# Side-chain edits in a minibinder against a cyanobacterial cupin

The starting design is a 93-residue helical minibinder modelled against a cupin domain-containing protein from Cyanophyceae. The target sequence may represent one domain of that protein.

Target: MATVMRSTFLPVDWPTVGICFSSSVSHSPSREGFAMGSDRLFRAVDFMQLSDDEPIRSVIVETAEAVVVAWYVKPGQRIAAHVHPSGQDTWTILSGHGTYLTEASGSALAITAGDVVVAPVGCVHGVSNHGQEPLTFISVVSPADAGFEPMPDALTPTSPLSS

Starting design: NEEGRRERISDEELERVAERIREEFPEEERERFERLKRMLFRRLREKVPSAEDREDYLRGMNKEGQYFYNMLDRRDRPIFLEFMKKLIKRLSQ

The predicted pose of the binder on its target:
């Protein structure tokens, strides 16, 4: 008799987390840009999605040239270190504070509202919110098809002193 | 049986299974598949160093799979989902 570890299992239908906006991804345009004026103004707050688990990658708009993402990172949450092998990720910080990872070795920078941080192609980046207020920002990944590769978990920022 | 394959799978067999799955994808999607496979297998080796435990990890990877799906570009998502479905089906046999 087989020892059943519940050979089930990953849900056959994975949840539609964050899909209502990211799957609508502004279109598969025959054109790179937007055709209509109503498709050109977006309010970032309308795209902020809250989660008690991992922060949600909420796509505001995408063209071939870039994907624009709204991020809401609760106190105690983080976006694990990763790279975009074929693209740059530019963050504009809207509110709150964070510890932004800049190196696989754990180097980090303190970031706050008004800051712009850039992860060039292939550069490690991530963030932890160790504060008591939400960290919110806009990410622009360019080009849109930039790829994603996670880094080992041990590469999260471990100490503010290293910044 | 233990279903010997279910019980244990070596890194080499996991790579062979993934290669067979890759061949089921259209040629224009294979480069993207290969990047996604590399991402997944790197994470798997990081999280579950023992080859004996890797099949069980893949079967239990619901939260990790949702995280990857959340982070992936919309072009990668359907390929990743199909890869995971095929991989889990293969490992369940």
């Amino acid at each position: 008799m087989a020892t059943v570890m519940r050979s089930t299992f990953l849900p056959v239908d994975w949840p539609t987390v964050g899909i209502c906006f990211s799957s609508s991804v502004s279109h598969s345009p025959s054109r790179e840009g937007f055709a209509m004026g109503s498709d050109r103004l977006f309010r970032a707050v309308d795209f902020m999605q809250l989660s008690d688990d991992e922060p949600i990658r909420s796509v505001i708009v995408e063209t071939a040239e870039a994907v624009v993402v709204a991020w809401y990172v609760k106190p105690g949450q983080r976006i694990a270190a990763h790279v975009h092998p074929s693209g740059q990720d530019t963050w504009t910080i809207l509110s709150g504070h964070g510890t932004y990872l800049t190196e696989a070795s754990g180097s980090a920078l303190a970031i706050t509202a008004g800051d712009v941080v850039v992860a060039p192609v292939g550069c490690v980046h991530g963030v932890s919110n160790h504060g008591q207020e939400p960290l919110t920002f806009i990410s622009v990944v360019s080009p849109a098809d930039a790829g994603f590769e996670p880094m080992p978990d041990a590469l999260t920022p471990t100490s503010p002193l290293s910044s | 049986n233990e279903e010997g394959r279910r019980e244990r799978i070596s890194d080499e067999e996991l790579e062979r299974v993934a290669e067979r799955i890759r061949e089921e994808f259209p040629e224009e999607e294979r480069e993207r598949f290969e990047r996604l496979k590399r991402m997944l297998f790197r994470r798997l080796r990081e999280k579950v160093p023992s080859a004996e435990d890797r099949e069980d990890y893949l079967r239990g990877m619901n939260k990790e799979g949702q995280y990857f799906y959340n982070m992936l570009d919309r072009r990668d998502r359907p390929i990743f989902l199909e890869f995971m479905k095929k991989l889990i089906k293969r490992l369940s046999q």

Binder helix 2 lies along the target loop from Asp145 to Met151. Helix 3 and the turn after it gather Tyr67, Phe68, Met71 and Leu72 around the target's Phe148. Helix 4 reaches target Glu62 and rests on target Trp14 and Leu10.

All structures and outcomes here are computed, and no binding was measured. Each trial edits the reference, meaning the best binder so far.

## Helix 3 and the start of helix 4

Trial 1 evaluates Tyr67Arg, and the result is predicted to bind far more loosely than the reference. The tyrosine packs against target Glu54 and Phe148, whereas the variant cannot be placed with confidence. Arginine could in principle pair with Glu54, so the loss suggests that ring packing matters more here than charge.

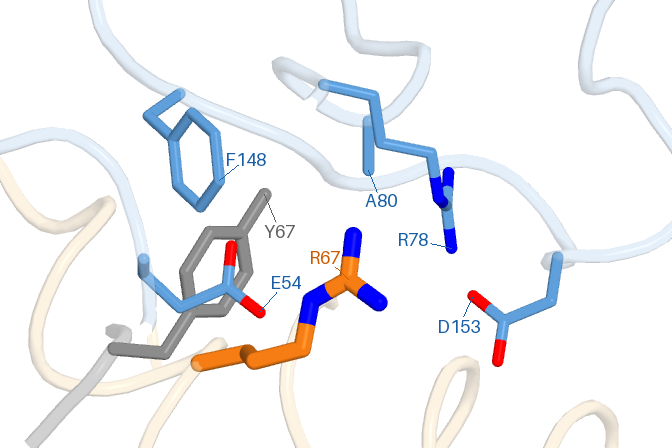
Tyr67Arg laid onto the reference pose near target Glu54 and Phe148, with the old side chain gray, the new one orange and target residues blue. In every panel, a dashed line is a polar contact in that particular model; some don't hold up in repeat predictions, and the text doesn't count them.

Under Glu64Gln, in trial 2, predicted affinity falls steeply. Binder Glu64 has no stable contact with the target, yet removing its charge leaves the binding mode uncertain. The contacts do not explain this.

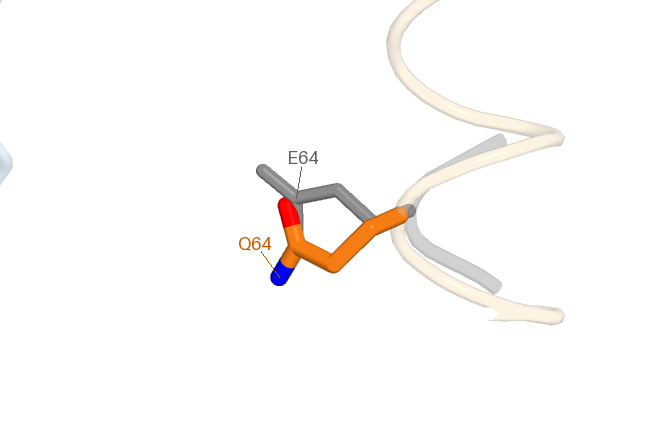
Glu64Gln laid onto the reference pose, with no target residue close enough to draw.

In trial 3, modelled binding by the Gln66Glu, Tyr67Leu, Asn70Gln variant trails far behind the reference. Originally, Gln66 grazes target Trp14, Tyr67 packs on Glu54 and Phe148, and Asn70 hydrogen-bonds to the backbone of target Pro55 and Arg57. No reliable arrangement replaces these contacts. Losing the ring or lengthening the amide could contribute, but the effects cannot be separated.

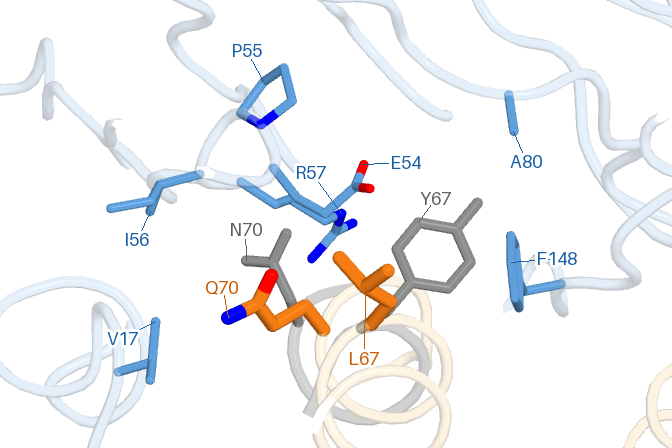
Tyr67Leu and Asn70Gln laid onto the reference pose, near target Glu54, Pro55, Arg57 and Phe148.

Trial 4 tests Arg75His, which gives a looser predicted binder. At the start of helix 4, the arginine forms a salt bridge with target Glu62 and packs on Asp145. The variant's position is uncertain. Histidine, shorter and mostly neutral, probably suits this acidic patch less well.

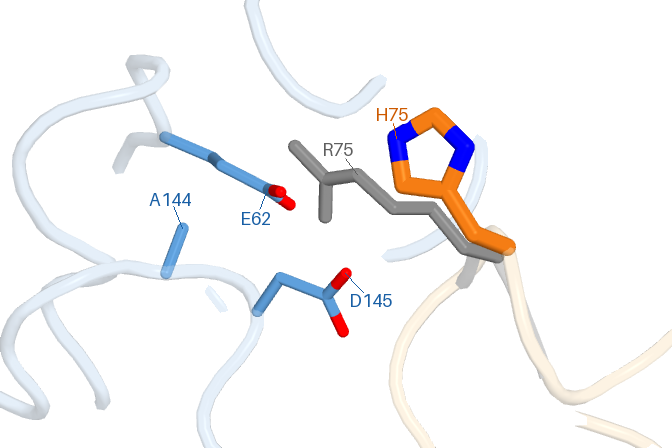
Arg75His laid onto the reference pose, beside target Glu62, Ala144 and Asp145.

With Met71Gly, in trial 5, computed affinity drops sharply. The methionine packs against the target's Trp71, His82 and Phe148, and without it no dependable pose emerges. Glycine presumably leaves this aromatic pocket empty and may also loosen the end of helix 3.

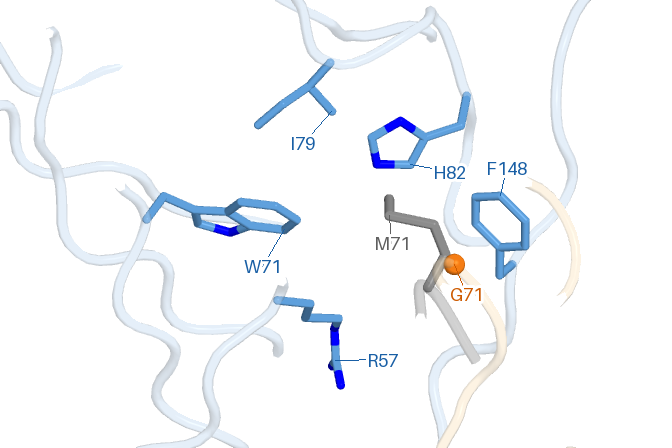
Met71Gly laid onto the reference pose, among target Trp71, His82 and Phe148.

## Helix 2 and its neighbouring helices

In trial 6, predicted binding by the Met39Ser, Glu46Arg, Asn62Asp variant resembles that of the reference, which is retained. Serine keeps the methionine's contact with target Pro150 but loses Phe148. Binder position 46 exchanges a glancing contact with target Pro152 for equally light ones with Glu54 and Thr156. Position 62 trades packing on target Pro11 for a hydrogen bond to Trp14. The binder also shifts, bringing its Glu64 near the like charges of target Asp53 and Glu54. Gains and losses may cancel.

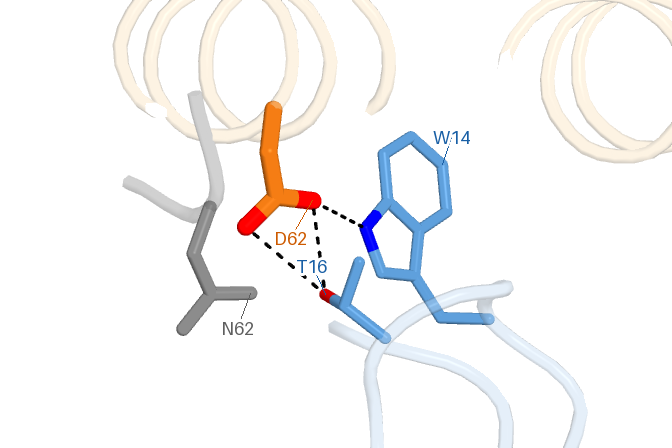
Asn62Asp near target Trp14 and Thr16, with the old binder laid onto the new pose.

Trial 7 combines Glu2Leu, Met39Phe and Arg74Lys, and the product is a much looser binder in the model. Glu2 has no lasting target contact, Met39 packs on target Phe148 and Pro150, and Arg74 packs and pairs with target Glu62. The variant has no trustworthy placement. A rigid ring at 39 or a shorter cation at 74 might fit poorly, though neither is tested alone.

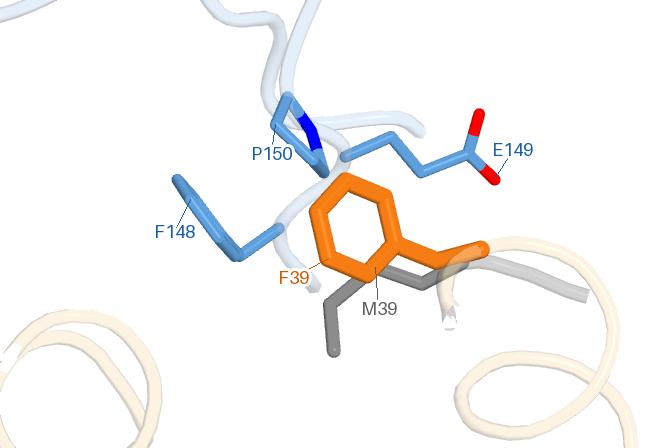
Met39Phe laid onto the reference pose, against target Phe148, Glu149 and Pro150.

Under Met39Ile, Gln66Glu and Tyr67Leu, in trial 8, expected affinity declines. The original side chains touch target Phe148, Pro150, Glu54 and, lightly, Trp14, while the new contacts cannot be assigned reliably. The result is consistent with a need for the Tyr67 ring without isolating it.

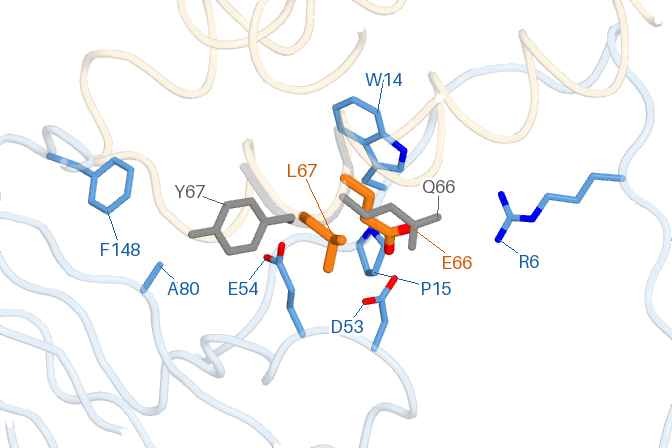
Gln66Glu and Tyr67Leu, with target Trp14, Asp53, Glu54 and Phe148.

## Around the target loop from Asp145 to Asp153

In trial 9, modelled binding by the Asp73Ser, Arg75Lys, Ser92Leu variant surpasses the reference, and all three edits carry forward. Binder Asp73, in the turn, sits near the like charges of target Glu62 and Asp145. The neutral serine just brushes Ala144 and Asp145. In a shifted pose, Lys75 still packs on target Asp145 but lacks the arginine's salt bridge to Glu62. Position 92 makes no steady contact before or after. Relief of repulsion is a plausible explanation, although the credit belongs to the set.

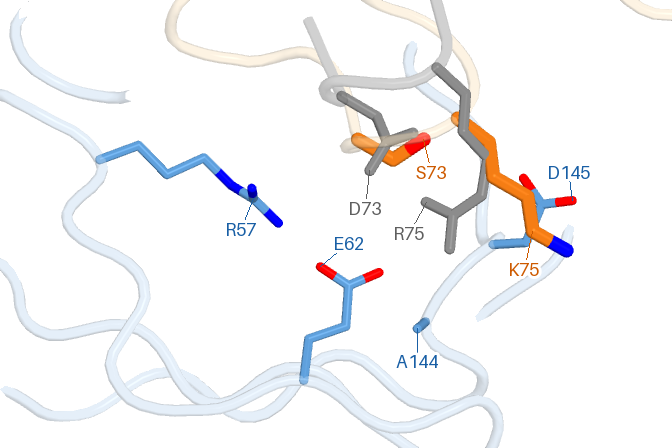
Asp73Ser and Arg75Lys, with target Arg57, Glu62, Ala144 and Asp145.

Trial 10 evaluates Arg43Lys, predicted to bind about as tightly as the reference, and the edit is not kept. Lysine preserves the salt bridge that Arg43 now makes with target Asp153, and adds packing on Pro150 and a hydrogen bond to the Met151 backbone. The pose moves, however, and binder Asn70 loses its packing on target Arg57. Either cation seems to serve.

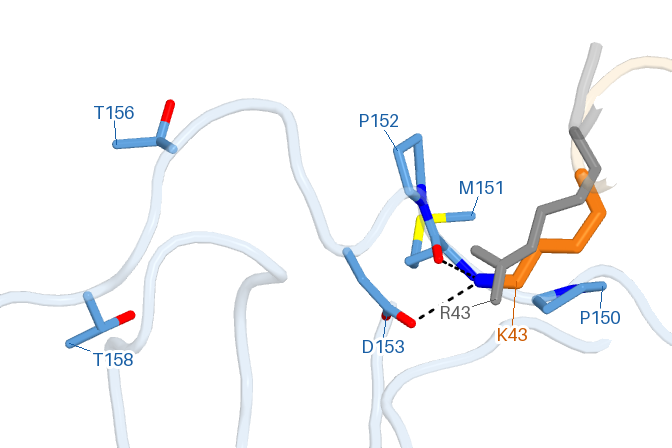
Arg43Lys beside target Pro150, Met151 and Asp153.

With Leu72Asn, in trial 11, predicted affinity moves far downward. Leucine packs on target Phe148 from the turn, and the asparagine variant finds no convincing pose. A small polar amide is probably a poor cover for that hydrophobic ring.

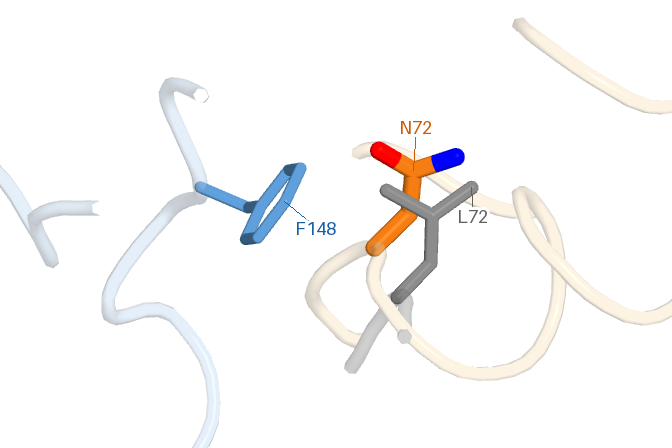
Leu72Asn next to target Phe148.

In trial 12, computed binding by the Phe68Leu variant exceeds that of the reference, which it replaces. Phenylalanine packs on target Phe148 and Pro150, whereas leucine only skims Phe148. The binder resettles: its Arg43 and Lys47 gain salt bridges to target Glu54, and its Ser73 packs on Asp145. The Arg32 and Arg43 bridges to target Asp145 and Asp153, respectively, are lost, as is Glu46 packing on target Pro152. The smaller side chain may permit a better overall seating despite touching less.

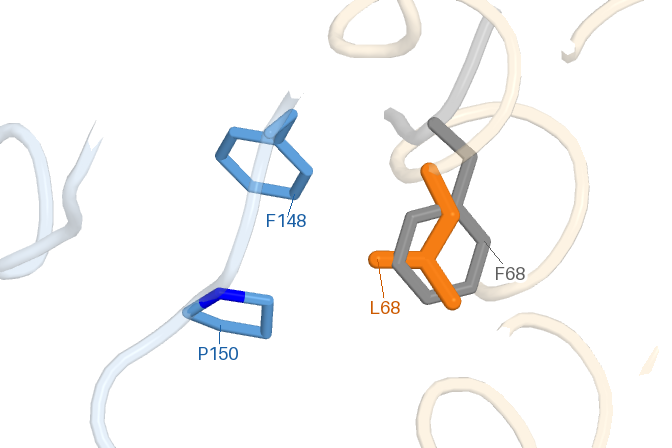
Phe68Leu with target Phe148 and Pro150.

## The helical face and its margins

Trial 13 tests Tyr57Gln, giving a binder predicted to hold about as tightly as the reference, which stays. Neither side chain at this helix 3 position contacts the target consistently, which may explain the indifference.

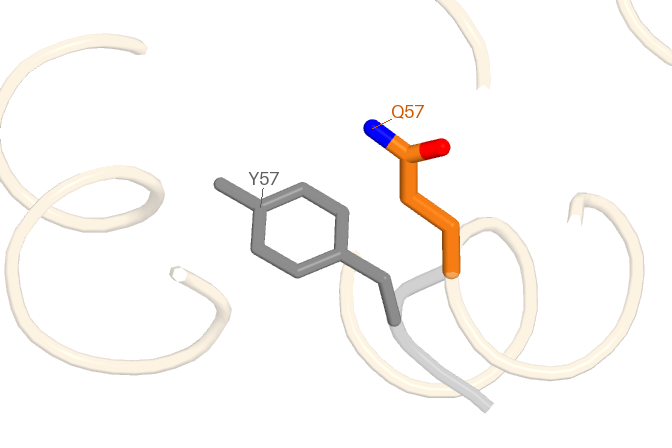
Tyr57Gln, with no target residue near enough to show.

Under Arg59Gly, Asn62Thr and Lys75Leu, in trial 14, modelled affinity falls a long way. In the reference, Arg59 packs on target Phe9 and Leu10, Asn62 hydrogen-bonds to Trp14, and Lys75 packs and pairs with Asp145. The variant's placement is unresolved. Lost packing, a glycine within a helix and a missing positive charge could each contribute.

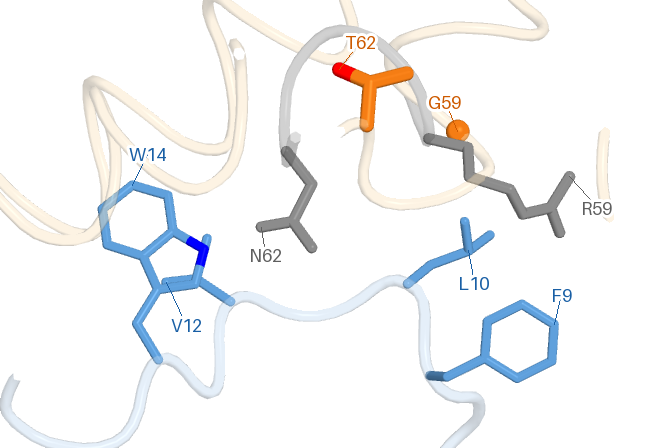
Arg59Gly and Asn62Thr laid onto the reference pose, near target Phe9, Leu10 and Trp14.

In trial 15, predicted binding by the Lys47His, Leu68Val, Met84Phe variant trails the reference. Histidine reduces the salt bridge with target Glu54 to a faint contact, valine loses the light touch on Phe148, and Phe84 packs on Trp14 as methionine does. Binder Arg74 gains a hydrogen bond to the backbone of target Glu62, while Lys85 leaves target Val12. The lost ion pair may matter, but no edit is isolated.

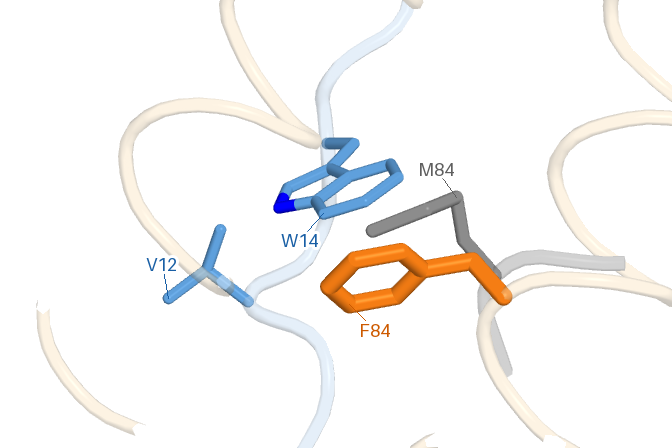
Met84Phe beside target Val12 and Trp14.

Trial 16 combines Met39Ile, Glu64Gln and Ile79Val, yielding a tighter predicted binder that becomes the reference. Isoleucine keeps target Pro150 and gives up Phe148, positions 64 and 79 remain without steady contacts, and binder Ser73 gains packing on target Gly147. These small changes do not clearly explain the gain. Glu64Gln was strongly unfavorable alone in the starting design, so its effect appears to depend on context.

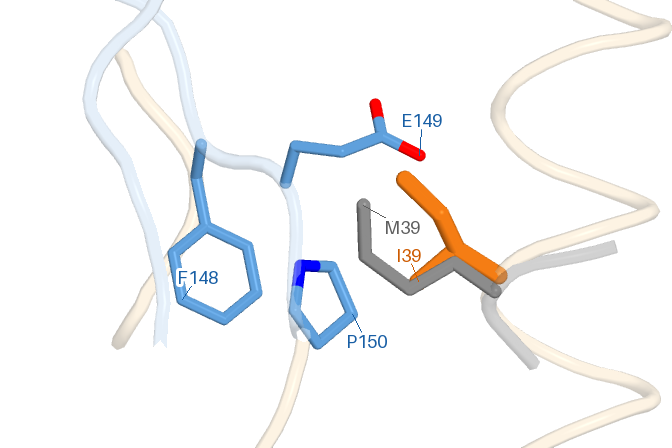
Met39Ile with target Phe148, Glu149 and Pro150.

With Met71Phe, in trial 17, expected affinity moves downward. Both side chains pack on target Arg57, Trp71 and Phe148. Binder Leu68 gains packing on Phe148, but Ser73 loses target Gly147, and the Lys75 backbone loses its hydrogen bond to target Asp145. The rigid ring may fill the pocket at the expense of the adjoining turn.

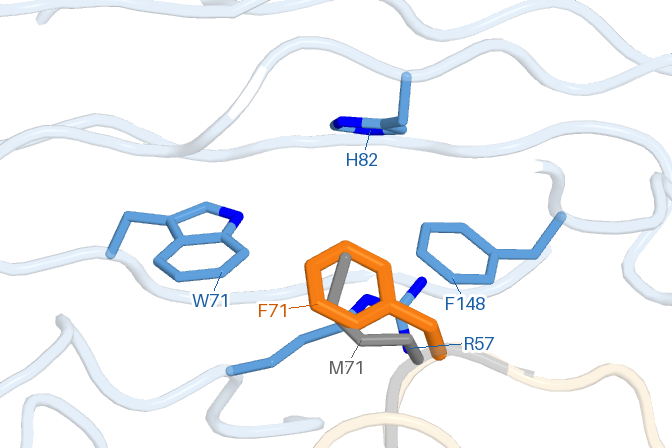
Met71Phe among target Arg57, Trp71, His82 and Phe148.

## The interface as a whole

The best design comes from trial 16 and carries Met39Ile, Glu64Gln, Phe68Leu, Asp73Ser, Arg75Lys, Ile79Val and Ser92Leu. It is predicted to bind far better than the start, with a confidently modelled interface.

Final design: NEEGRRERISDEELERVAERIREEFPEEERERFERLKRILFRRLREKVPSAEDREDYLRGMNKQGQYLYNMLSRKDRPVFLEFMKKLIKRLLQ

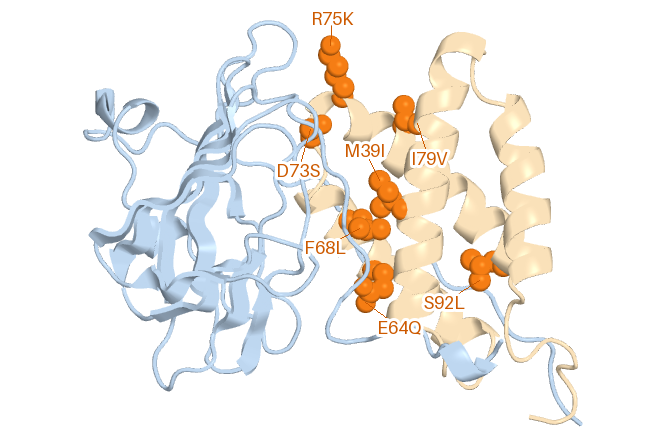
The final complex, with the target pale blue, the binder pale orange and side chains that differ from the start as orange spheres.

The predictions favor a fitted hydrophobic core around target Phe148, with flexible methionine at binder position 71, leucine at 72 and the Tyr67 ring alongside on target Glu54. More bulk is not always better, since leucine outperforms phenylalanine at 68. Binder Tyr69, Phe80, Leu81 and Met84 provide a second nonpolar patch on target Trp14, although their individual importance is not established.

Around these patches, the favored design meets target acids with positive side chains: Arg38 at Glu149, Arg43 and Lys47 at Glu54, Lys63 at Asp53, Arg74 and Arg77 at Glu62, and Lys75 beside Asp145. It also has a small neutral residue at binder position 73, in place of an acid facing acids. The predictions argue against glycine or phenylalanine at 71, a polar amide at 72, and removing the ring at 67 or the charge at 75.